# Tuning a nanobody against FliT, substitution by substitution

The starting design is a nanobody (VHH) that cannot be placed with confidence on its target, the flagellar protein FliT from Thalassotalea. Every structure and binding effect described here is computed rather than measured.

Target sequence: MSFASLYQQIDDLSAEITALTEKSEFEHVEAKLALRLELLKKVTEQVRQTGNDQDEKTLRTFLLNVQAQDKIQLEILAKERTKSLDDGQKQSKIKKAVNTYQIVSDN

Starting nanobody: QVQLQESGGGLVQAGGSLRLSCVASGRTSSIGAIVWFRQAPGKERKFVAAINRVVSSYAESVKGRFTISRDNAKNTVHLQMNSLKPEDTAVYYCHSFVPSEARNYWGKGTQVTVSS

Backbone model:
Amino acid sequence: MSFASLYQQIDDLSAEITALTEKSEFEHVEAKLALRLELLKKVTEQVRQTGNDQDEKTLRTFLLNVQAQDKIQLEILAKERTKSLDDGQKQSKIKKAVNTYQIVSDN
Amino acid sequence: QVQLQESGGGLVQAGGSLRLSCVASGRTSSIGAIVWFRQAPGKERKFVAAINRVVSSYAESVKGRFTISRDNAKNTVHLQMNSLKPEDTAVYYCHSFVPSEARNYWGKGTQVTVSS
Repeated sequence: MSFASLYQQIDDLSAEITALTEKSEFEHVEAKLALRLELLKKVTEQVRQTGNDQDEKTLRTFLLNVQAQDKIQLEILAKERTKSLDDGQKQSKIKKAVNTYQIVSDN
Repeated sequence: QVQLQESGGGLVQAGGSLRLSCVASGRTSSIGAIVWFRQAPGKERKFVAAINRVVSSYAESVKGRFTISRDNAKNTVHLQMNSLKPEDTAVYYCHSFVPSEARNYWGKGTQVTVSS
């Protein structure tokens, strides 16, 4: 099994999440973040099973890239949360997305 | 394959400015994000700034002072560095990840030295 497929799926999800967040379309962001986290865990497990130093270095740098991009998304969500304090459904979706980003960042 | 080449480093006094460039060549349509890292003597490489098709991001230590930008027609990413401090002294590396190849690409780095 190629790691390239998992990396591509993670990048595709990241781009989709960014586009949805930029358009303030938060309905599906939490579910897509959860799926991306699942794929991140999967690629991490498979890379560690190989014991290959180059694959480990590739993963580490990729994760730094993901974390860098996530920081901007969290800032966008925080601004939208403040702007929309009186919309309970929107606030719930934003809160779920923020929590999911924070789980990815802690890993 | 992708090749990355940094330029624009040099010696500058504290408070000054430099503009770094990272030129990408080869299969550049495979590039999603360009990331700048820096490495001070005896330290680990640390994230500075990143840009992809939609967003840019910055390390907290450089926010408000550095600006990353992208010229897609020339496959070039720039890092405008203003209000430079001695703590910014490092070799600056441009980096890209290509998912279809599962590979990281690095430039050879450009030295930035900020004197007090």

Residues are numbered sequentially along each chain, not by an antibody scheme. Each variant is built on and compared with the template, the best design so far.

## V54R+S57A+N104D

Problem: Binder V54 and S57 lie in the CDR2 loop and N104 in CDR3, none with reliable contacts. What does V54R+S57A+N104D do?

Solution: The predicted effect is positive, and this variant becomes the template. A57 rests against target K71 and I72, D104 hydrogen-bonds to target T61, and R54 has no consistent partner. The new contacts may anchor both loops, but no single substitution can be credited.

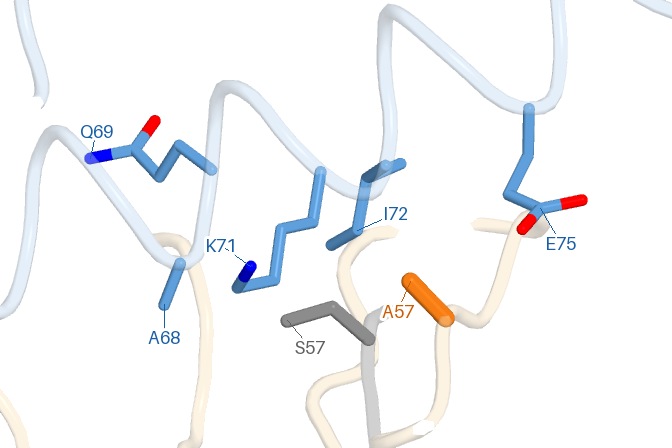
S57A, with the old side chain gray, the new one orange, and target residues including K71 and I72 blue. Each close-up shows one of several predicted models, with close polar atoms joined by dashes; only those that persist from model to model count as bonds in the text.

## H95V+F97Y+P99Y

Problem: In CDR3, H95 touches target T61 and N65, F97 meets target Y7, T58, F62 and N65, and P99 lies against target Y7, Q8 and D11. How does H95V+F97Y+P99Y fare?

Solution: It underperforms badly in silico and is dropped. The nanobody no longer docks convincingly. Two tyrosines may crowd the surface, though losing the histidine could also matter.

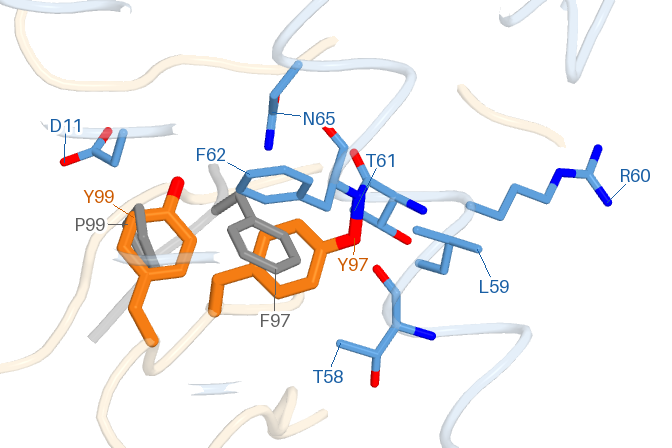
F97Y and P99Y near target D11, T58, F62 and N65.

## P99E

Problem: What if only the binder's proline beside target Y7, Q8 and D11 changes, to glutamate?

Solution: The predicted effect is strongly negative, so P99 stays. No reliable binding mode remains, plausibly because the new carboxylate repels target D11.

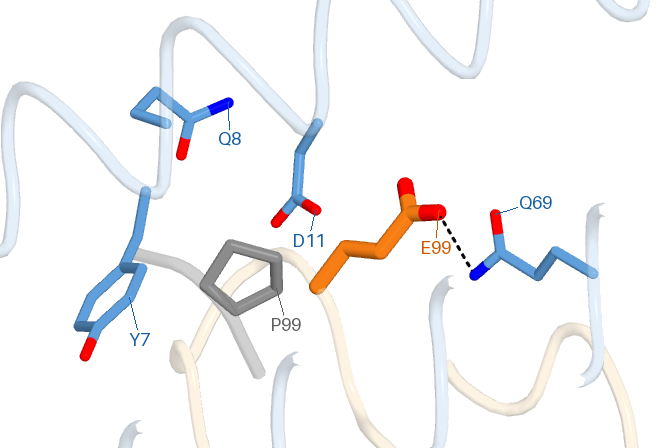
P99E beside target Y7, Q8 and D11.

## F97W

Problem: Binder F97 sits among target Y7, T58, F62 and N65. How does tryptophan's larger ring system compare?

Solution: F97W underperforms in silico and is discarded. W97 hydrogen-bonds to target D11 and retains F62 and N65, but leaves Y7 and T58. Binder P99 loses target Y7 and Q8, and binder S100 loses its backbone hydrogen bond to Q8. The bulkier ring probably displaces the loop.

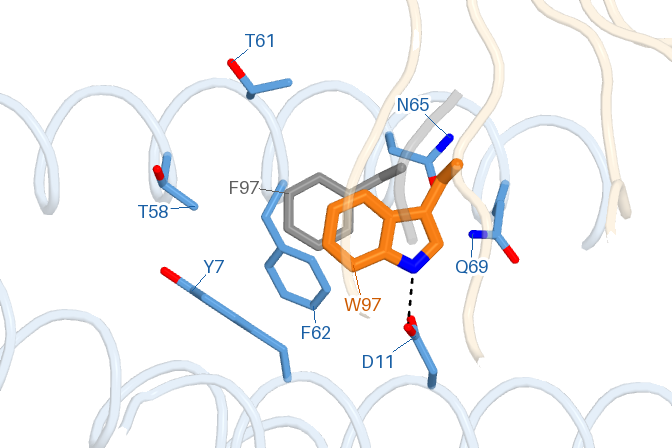
F97W among target Y7, D11, F62 and N65.

## A57V

Problem: In CDR2, A57 meets target K71 and I72. What do valine's two additional carbons do?

Solution: The predicted effect is negative, and alanine stays. V57 touches the same pair, but binder V35, F47 and A50 lose target A68, K71 and I72, respectively. A branched side chain may prop the surfaces apart.

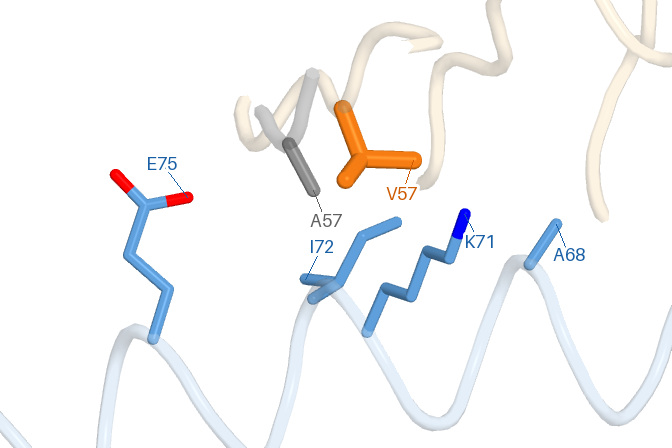
A57V next to target A68, K71 and I72.

## D104L

Problem: Binder D104 leans on target T61 and hydrogen-bonds to it. What happens with leucine, similarly shaped but nonpolar?

Solution: This variant heavily underperforms in silico and is rejected. Its placement becomes uncertain, suggesting that the hydrogen bond, which leucine's side chain cannot make, helps hold CDR3 in position.

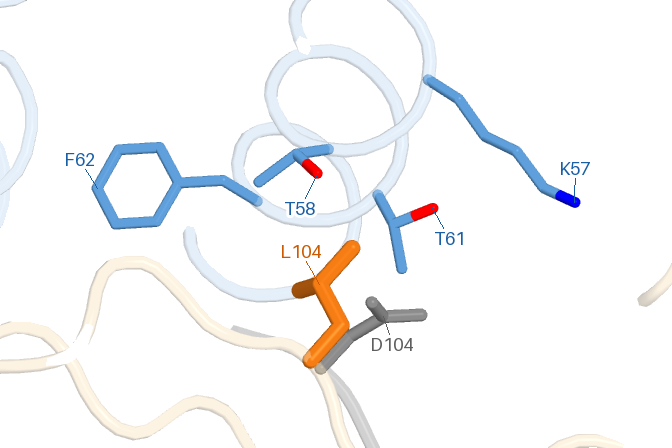
D104L near target T58 and T61.

## A33L

Problem: A33, in CDR1, touches target Q69. What follows from lengthening it to leucine?

Solution: The predicted effect is strongly positive, and A33L joins the template. L33 reaches target A68 as well as Q69. Fuller coverage of this helix apparently outweighs two losses: binder A50's contact with target I72, and binder R53's salt bridge to target E22.

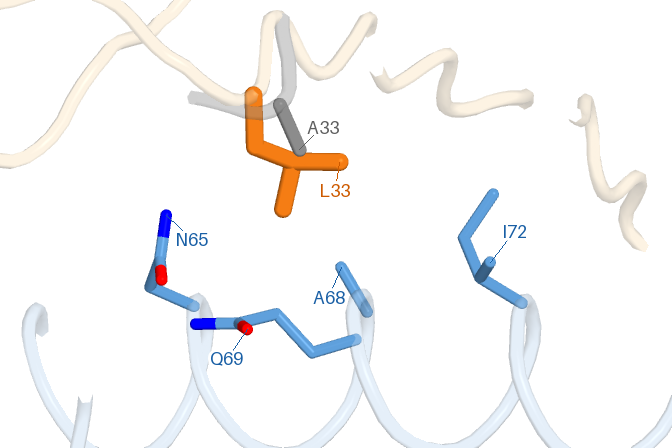
A33L facing target N65, A68, Q69 and I72.

## A102G

Problem: A102, in CDR3, nestles against target A4 and Y7. What does removing its methyl group do?

Solution: A102G underperforms in silico, so alanine remains. Glycine only grazes target A4, Y7 and T58, probably sacrificing a small hydrophobic contact while loosening the loop.

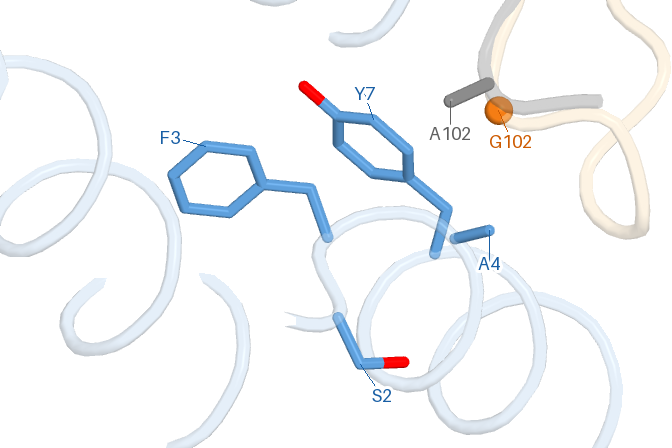
A102G beside target F3, A4 and Y7.

## P99A

Problem: Binder P99 still lies against target Y7, Q8 and D11. How does alanine compare?

Solution: The predicted effect is neutral, and the template keeps proline. A99 touches the same three residues. Taken with P99E, this suggests that being small and uncharged matters more than having a ring.

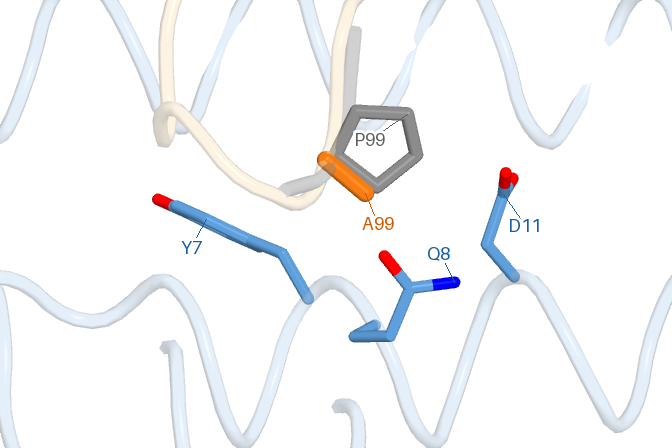
P99A with target Y7, Q8 and D11.

## V55G

Problem: V55, in CDR2, contacts target I72 and I76. What happens without its side chain?

Solution: V55G outperforms the template in silico and is carried forward. G55 hardly reaches either isoleucine, but binder R54 now meets target E22, binder L33 touches target N65, and binder H95 hydrogen-bonds to that same asparagine. Binder V35 and F47 lose target A68. Removing valine may let the nanobody settle differently.

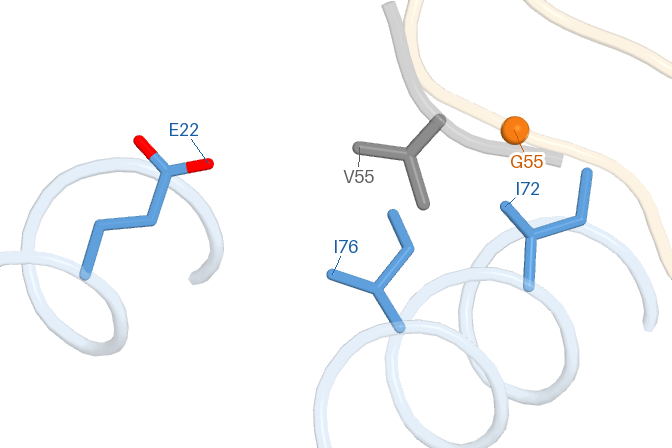
V55G near target E22, I72 and I76.

## Y58G

Problem: Y58, in CDR2, only brushes target K71. Does replacing it with glycine matter?

Solution: The variant is about level in silico and is not adopted. G58 has no lasting target contact, and the ring probably contributes little to the interface.

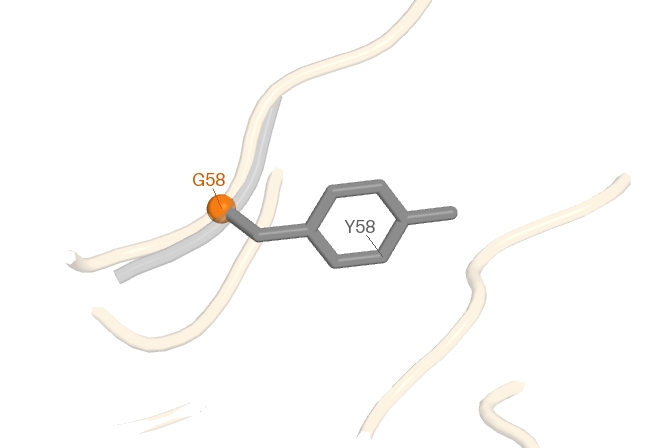
Y58G, with no target residue near enough to draw.

## R54Y

Problem: Binder R54 lies against target T18 and E22, forming a salt bridge with the latter. What does tyrosine do here?

Solution: The predicted effect is neutral, so arginine stays. Y54 rests on target T18 and A19, and this packing may offset the lost charge pair.

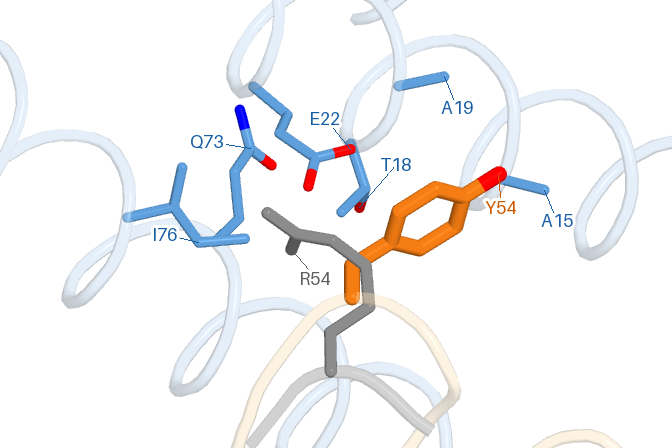
R54Y alongside target T18, A19 and E22.

## L33T+G55R+F97L

Problem: Binder L33 touches target N65 and Q69, G55 skims target I72 and I76, and F97 contacts target Y7, T58 and F62. How does L33T+G55R+F97L fare?

Solution: It underperforms severely in silico and is dropped. T33 keeps only target Q69, while L97 touches target F62 and N65. R55 reaches both isoleucines but approaches the positively charged target K79. Reduced packing at 33 and 97 and charge repulsion could each contribute, despite new contacts from binder V35, F47 and W106.

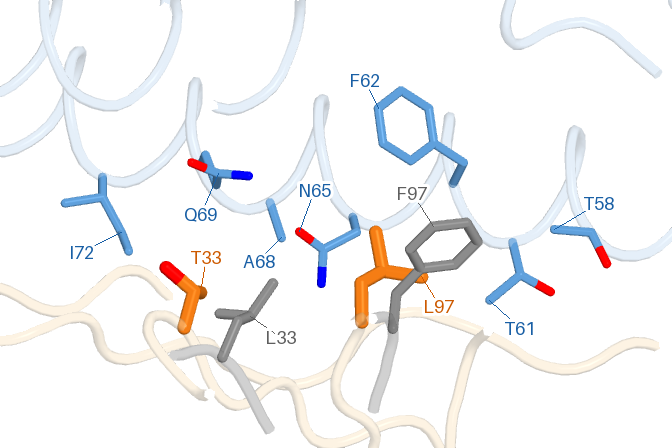
F97L and L33T near target F62, N65 and Q69.

## L33Q+A57L+A102P

Problem: Binder L33 meets target N65 and Q69, A57 meets target K71 and I72, and A102 meets target F3, A4 and Y7. What comes of L33Q+A57L+A102P?

Solution: The predicted effect is sharply negative, leaving the template unchanged. Q33 hydrogen-bonds to target N65, L57 adds target A68, and P102 loses target F3. Binder N52 and P99 lose target I72 and Q8, respectively. Bulk at 57 is one suspect, given A57V, but the effects cannot be separated.

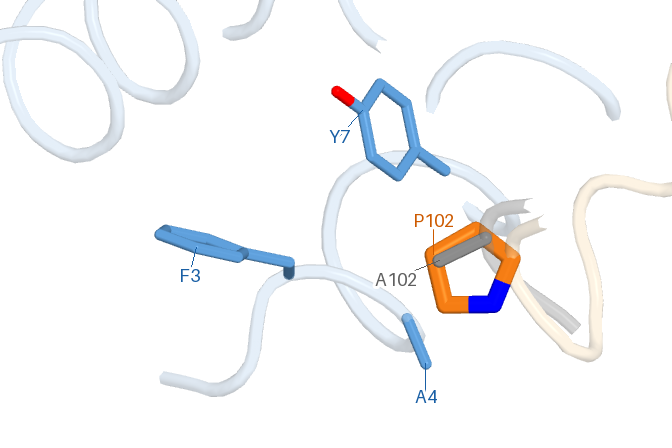
A102P against target F3, A4 and Y7.

## R54Q+F97R+R103K

Problem: Binder R54 pairs with target E22, F97 sits against target Y7, T58 and F62, and CDR3's R103 grazes target T58. What does R54Q+F97R+R103K do?

Solution: The combination underperforms in silico and is set aside. Q54 hydrogen-bonds to target Q73, R97 forms a salt bridge with target D11, and K103 finds no regular partner. Although packing on target A68 and I72 increases, binder L33 and H95 lose their interactions with target N65, and binder positions 97 and 99 leave target Y7. These losses may outweigh the gains.

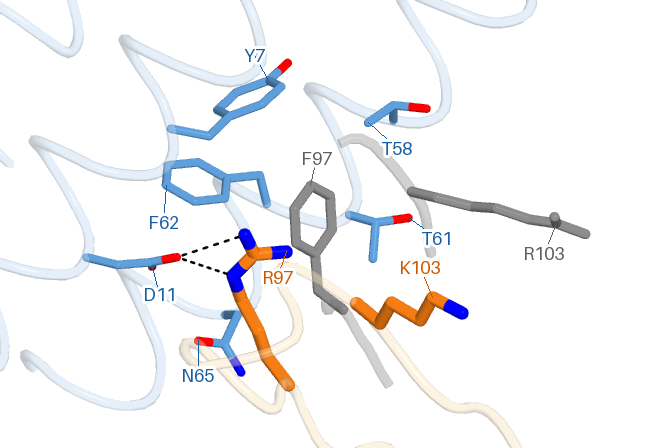
F97R and R103K near target Y7, D11, T58 and F62.

## G55N

Problem: Binder G55 scarcely contacts target I72 and I76. How does asparagine compare?

Solution: The predicted effect is neutral, and glycine remains. N55 hydrogen-bonds to target E22 and touches target I76. Binder V35 and F47 regain target A68, while binder R54 loses its packing on E22, so the changes may cancel.

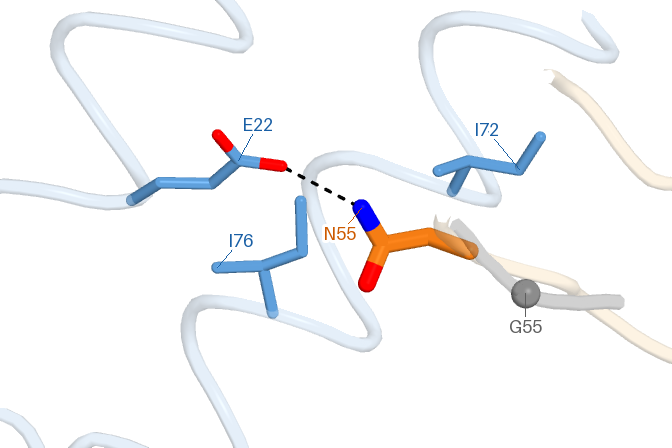
G55N near target E22, I72 and I76.

## S56N

Problem: S56, in CDR2, lightly touches target I72 and E75. What does the larger asparagine do?

Solution: S56N roughly ties the template in silico and is not kept. N56 only skims target I72, E75 and K79, suggesting a peripheral position.

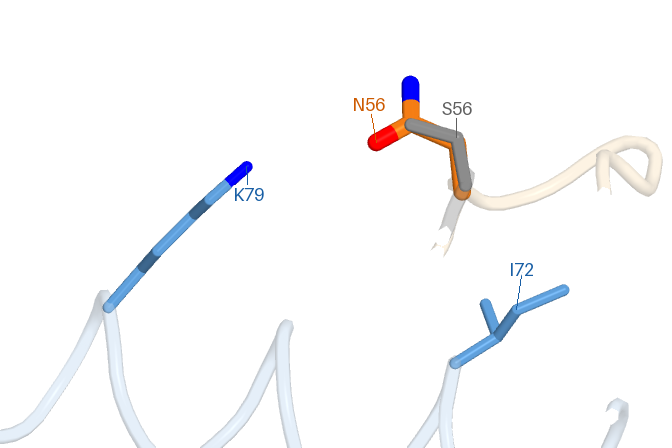
S56N near target I72 and K79.

## S100A

Problem: S100, in CDR3, makes a backbone hydrogen bond to target Q8. What if it becomes alanine?

Solution: The predicted effect is neutral, and serine stays. A100 makes the same backbone bond, which likely explains why the hydroxyl is dispensable.

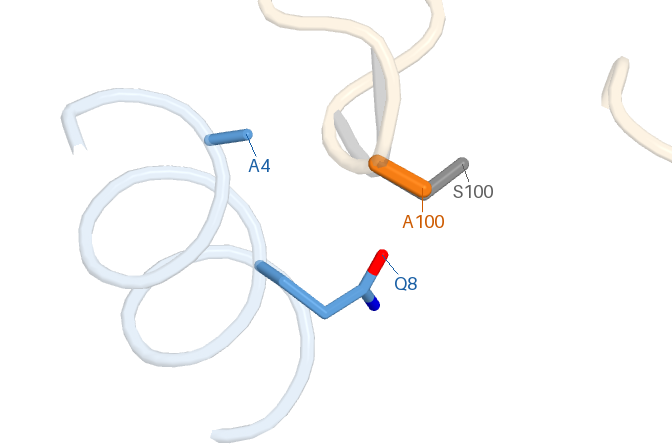
S100A beside target A4 and Q8.

## V35H+S100I+D104E

Problem: V35, in CDR1, brushes target N65, while binder S100 and D104 hydrogen-bond to target Q8 and T61, respectively. How does V35H+S100I+D104E fare?

Solution: It underperforms by a wide margin in silico and is rejected. Both bonds survive, and H35 presses on target N65 and A68. However, binder L33 shifts from N65 to A68, binder H95 loses its bond to N65, and binder A102 leaves target F3. Histidine may crowd its neighbors, though either other substitution could be responsible.

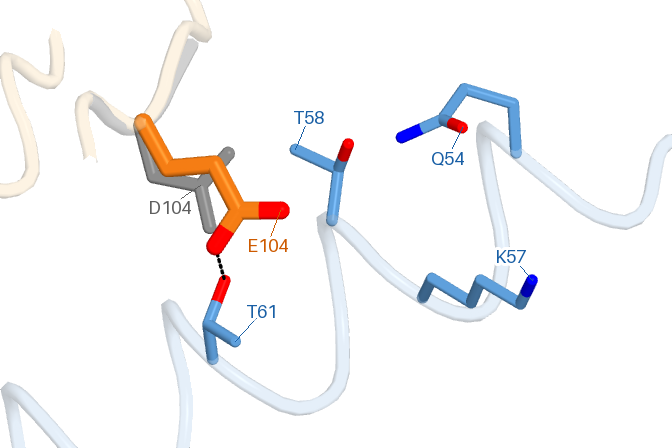
D104E near target K57, T58 and T61.

## The final design: A33L+V54R+V55G+S57A+N104D

The best design is the template established by V55G. It far outperforms the starting nanobody in silico and has a confidently predicted interface.

Final sequence: QVQLQESGGGLVQAGGSLRLSCVASGRTSSIGLIVWFRQAPGKERKFVAAINRRGSAYAESVKGRFTISRDNAKNTVHLQMNSLKPEDTAVYYCHSFVPSEARDYWGKGTQVTVSS

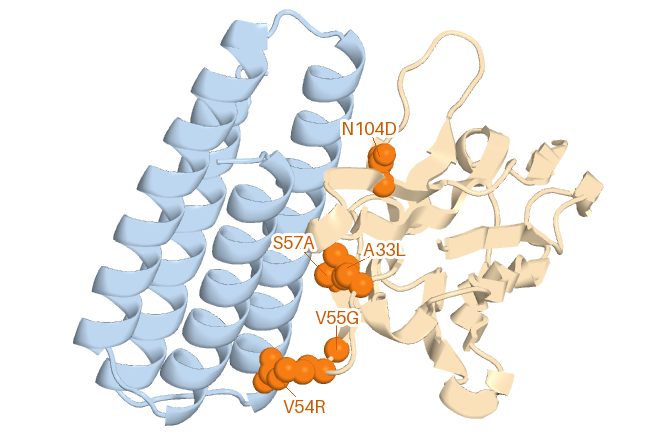
The final complex, with the target pale blue, the binder pale orange, and side chains that differ from the start as orange spheres.

## What FliT wants from a binder

The predictions favor a CDR3 fitted closely to FliT's helices. That means phenylalanine at 97 against target Y7, T58 and F62, proline or alanine at 99, alanine at 102, and aspartate at 104 to hydrogen-bond with target T61. Binder H95 and the backbone at 100 add hydrogen bonds to target N65 and Q8.

Along the target helix from N65 to I76, they favor leucine at binder position 33, alanine at 57, and glycine or asparagine over valine at 55. The modelled framework also participates, though it goes untested: F37 and F47 touch target L64 and K71, while E44 and K63 form salt bridges with target R60 and E75. Binder positions 54, 56, 58 and 100 each tolerate the single substitution tried there.

The predictions argue against a negative charge at 99, leucine at 104, glycine at 102, and extra bulk at 57 or 97. Several variants gain a hydrogen bond or salt bridge yet underperform in silico, so any new contact should be weighed against the packing lost around it.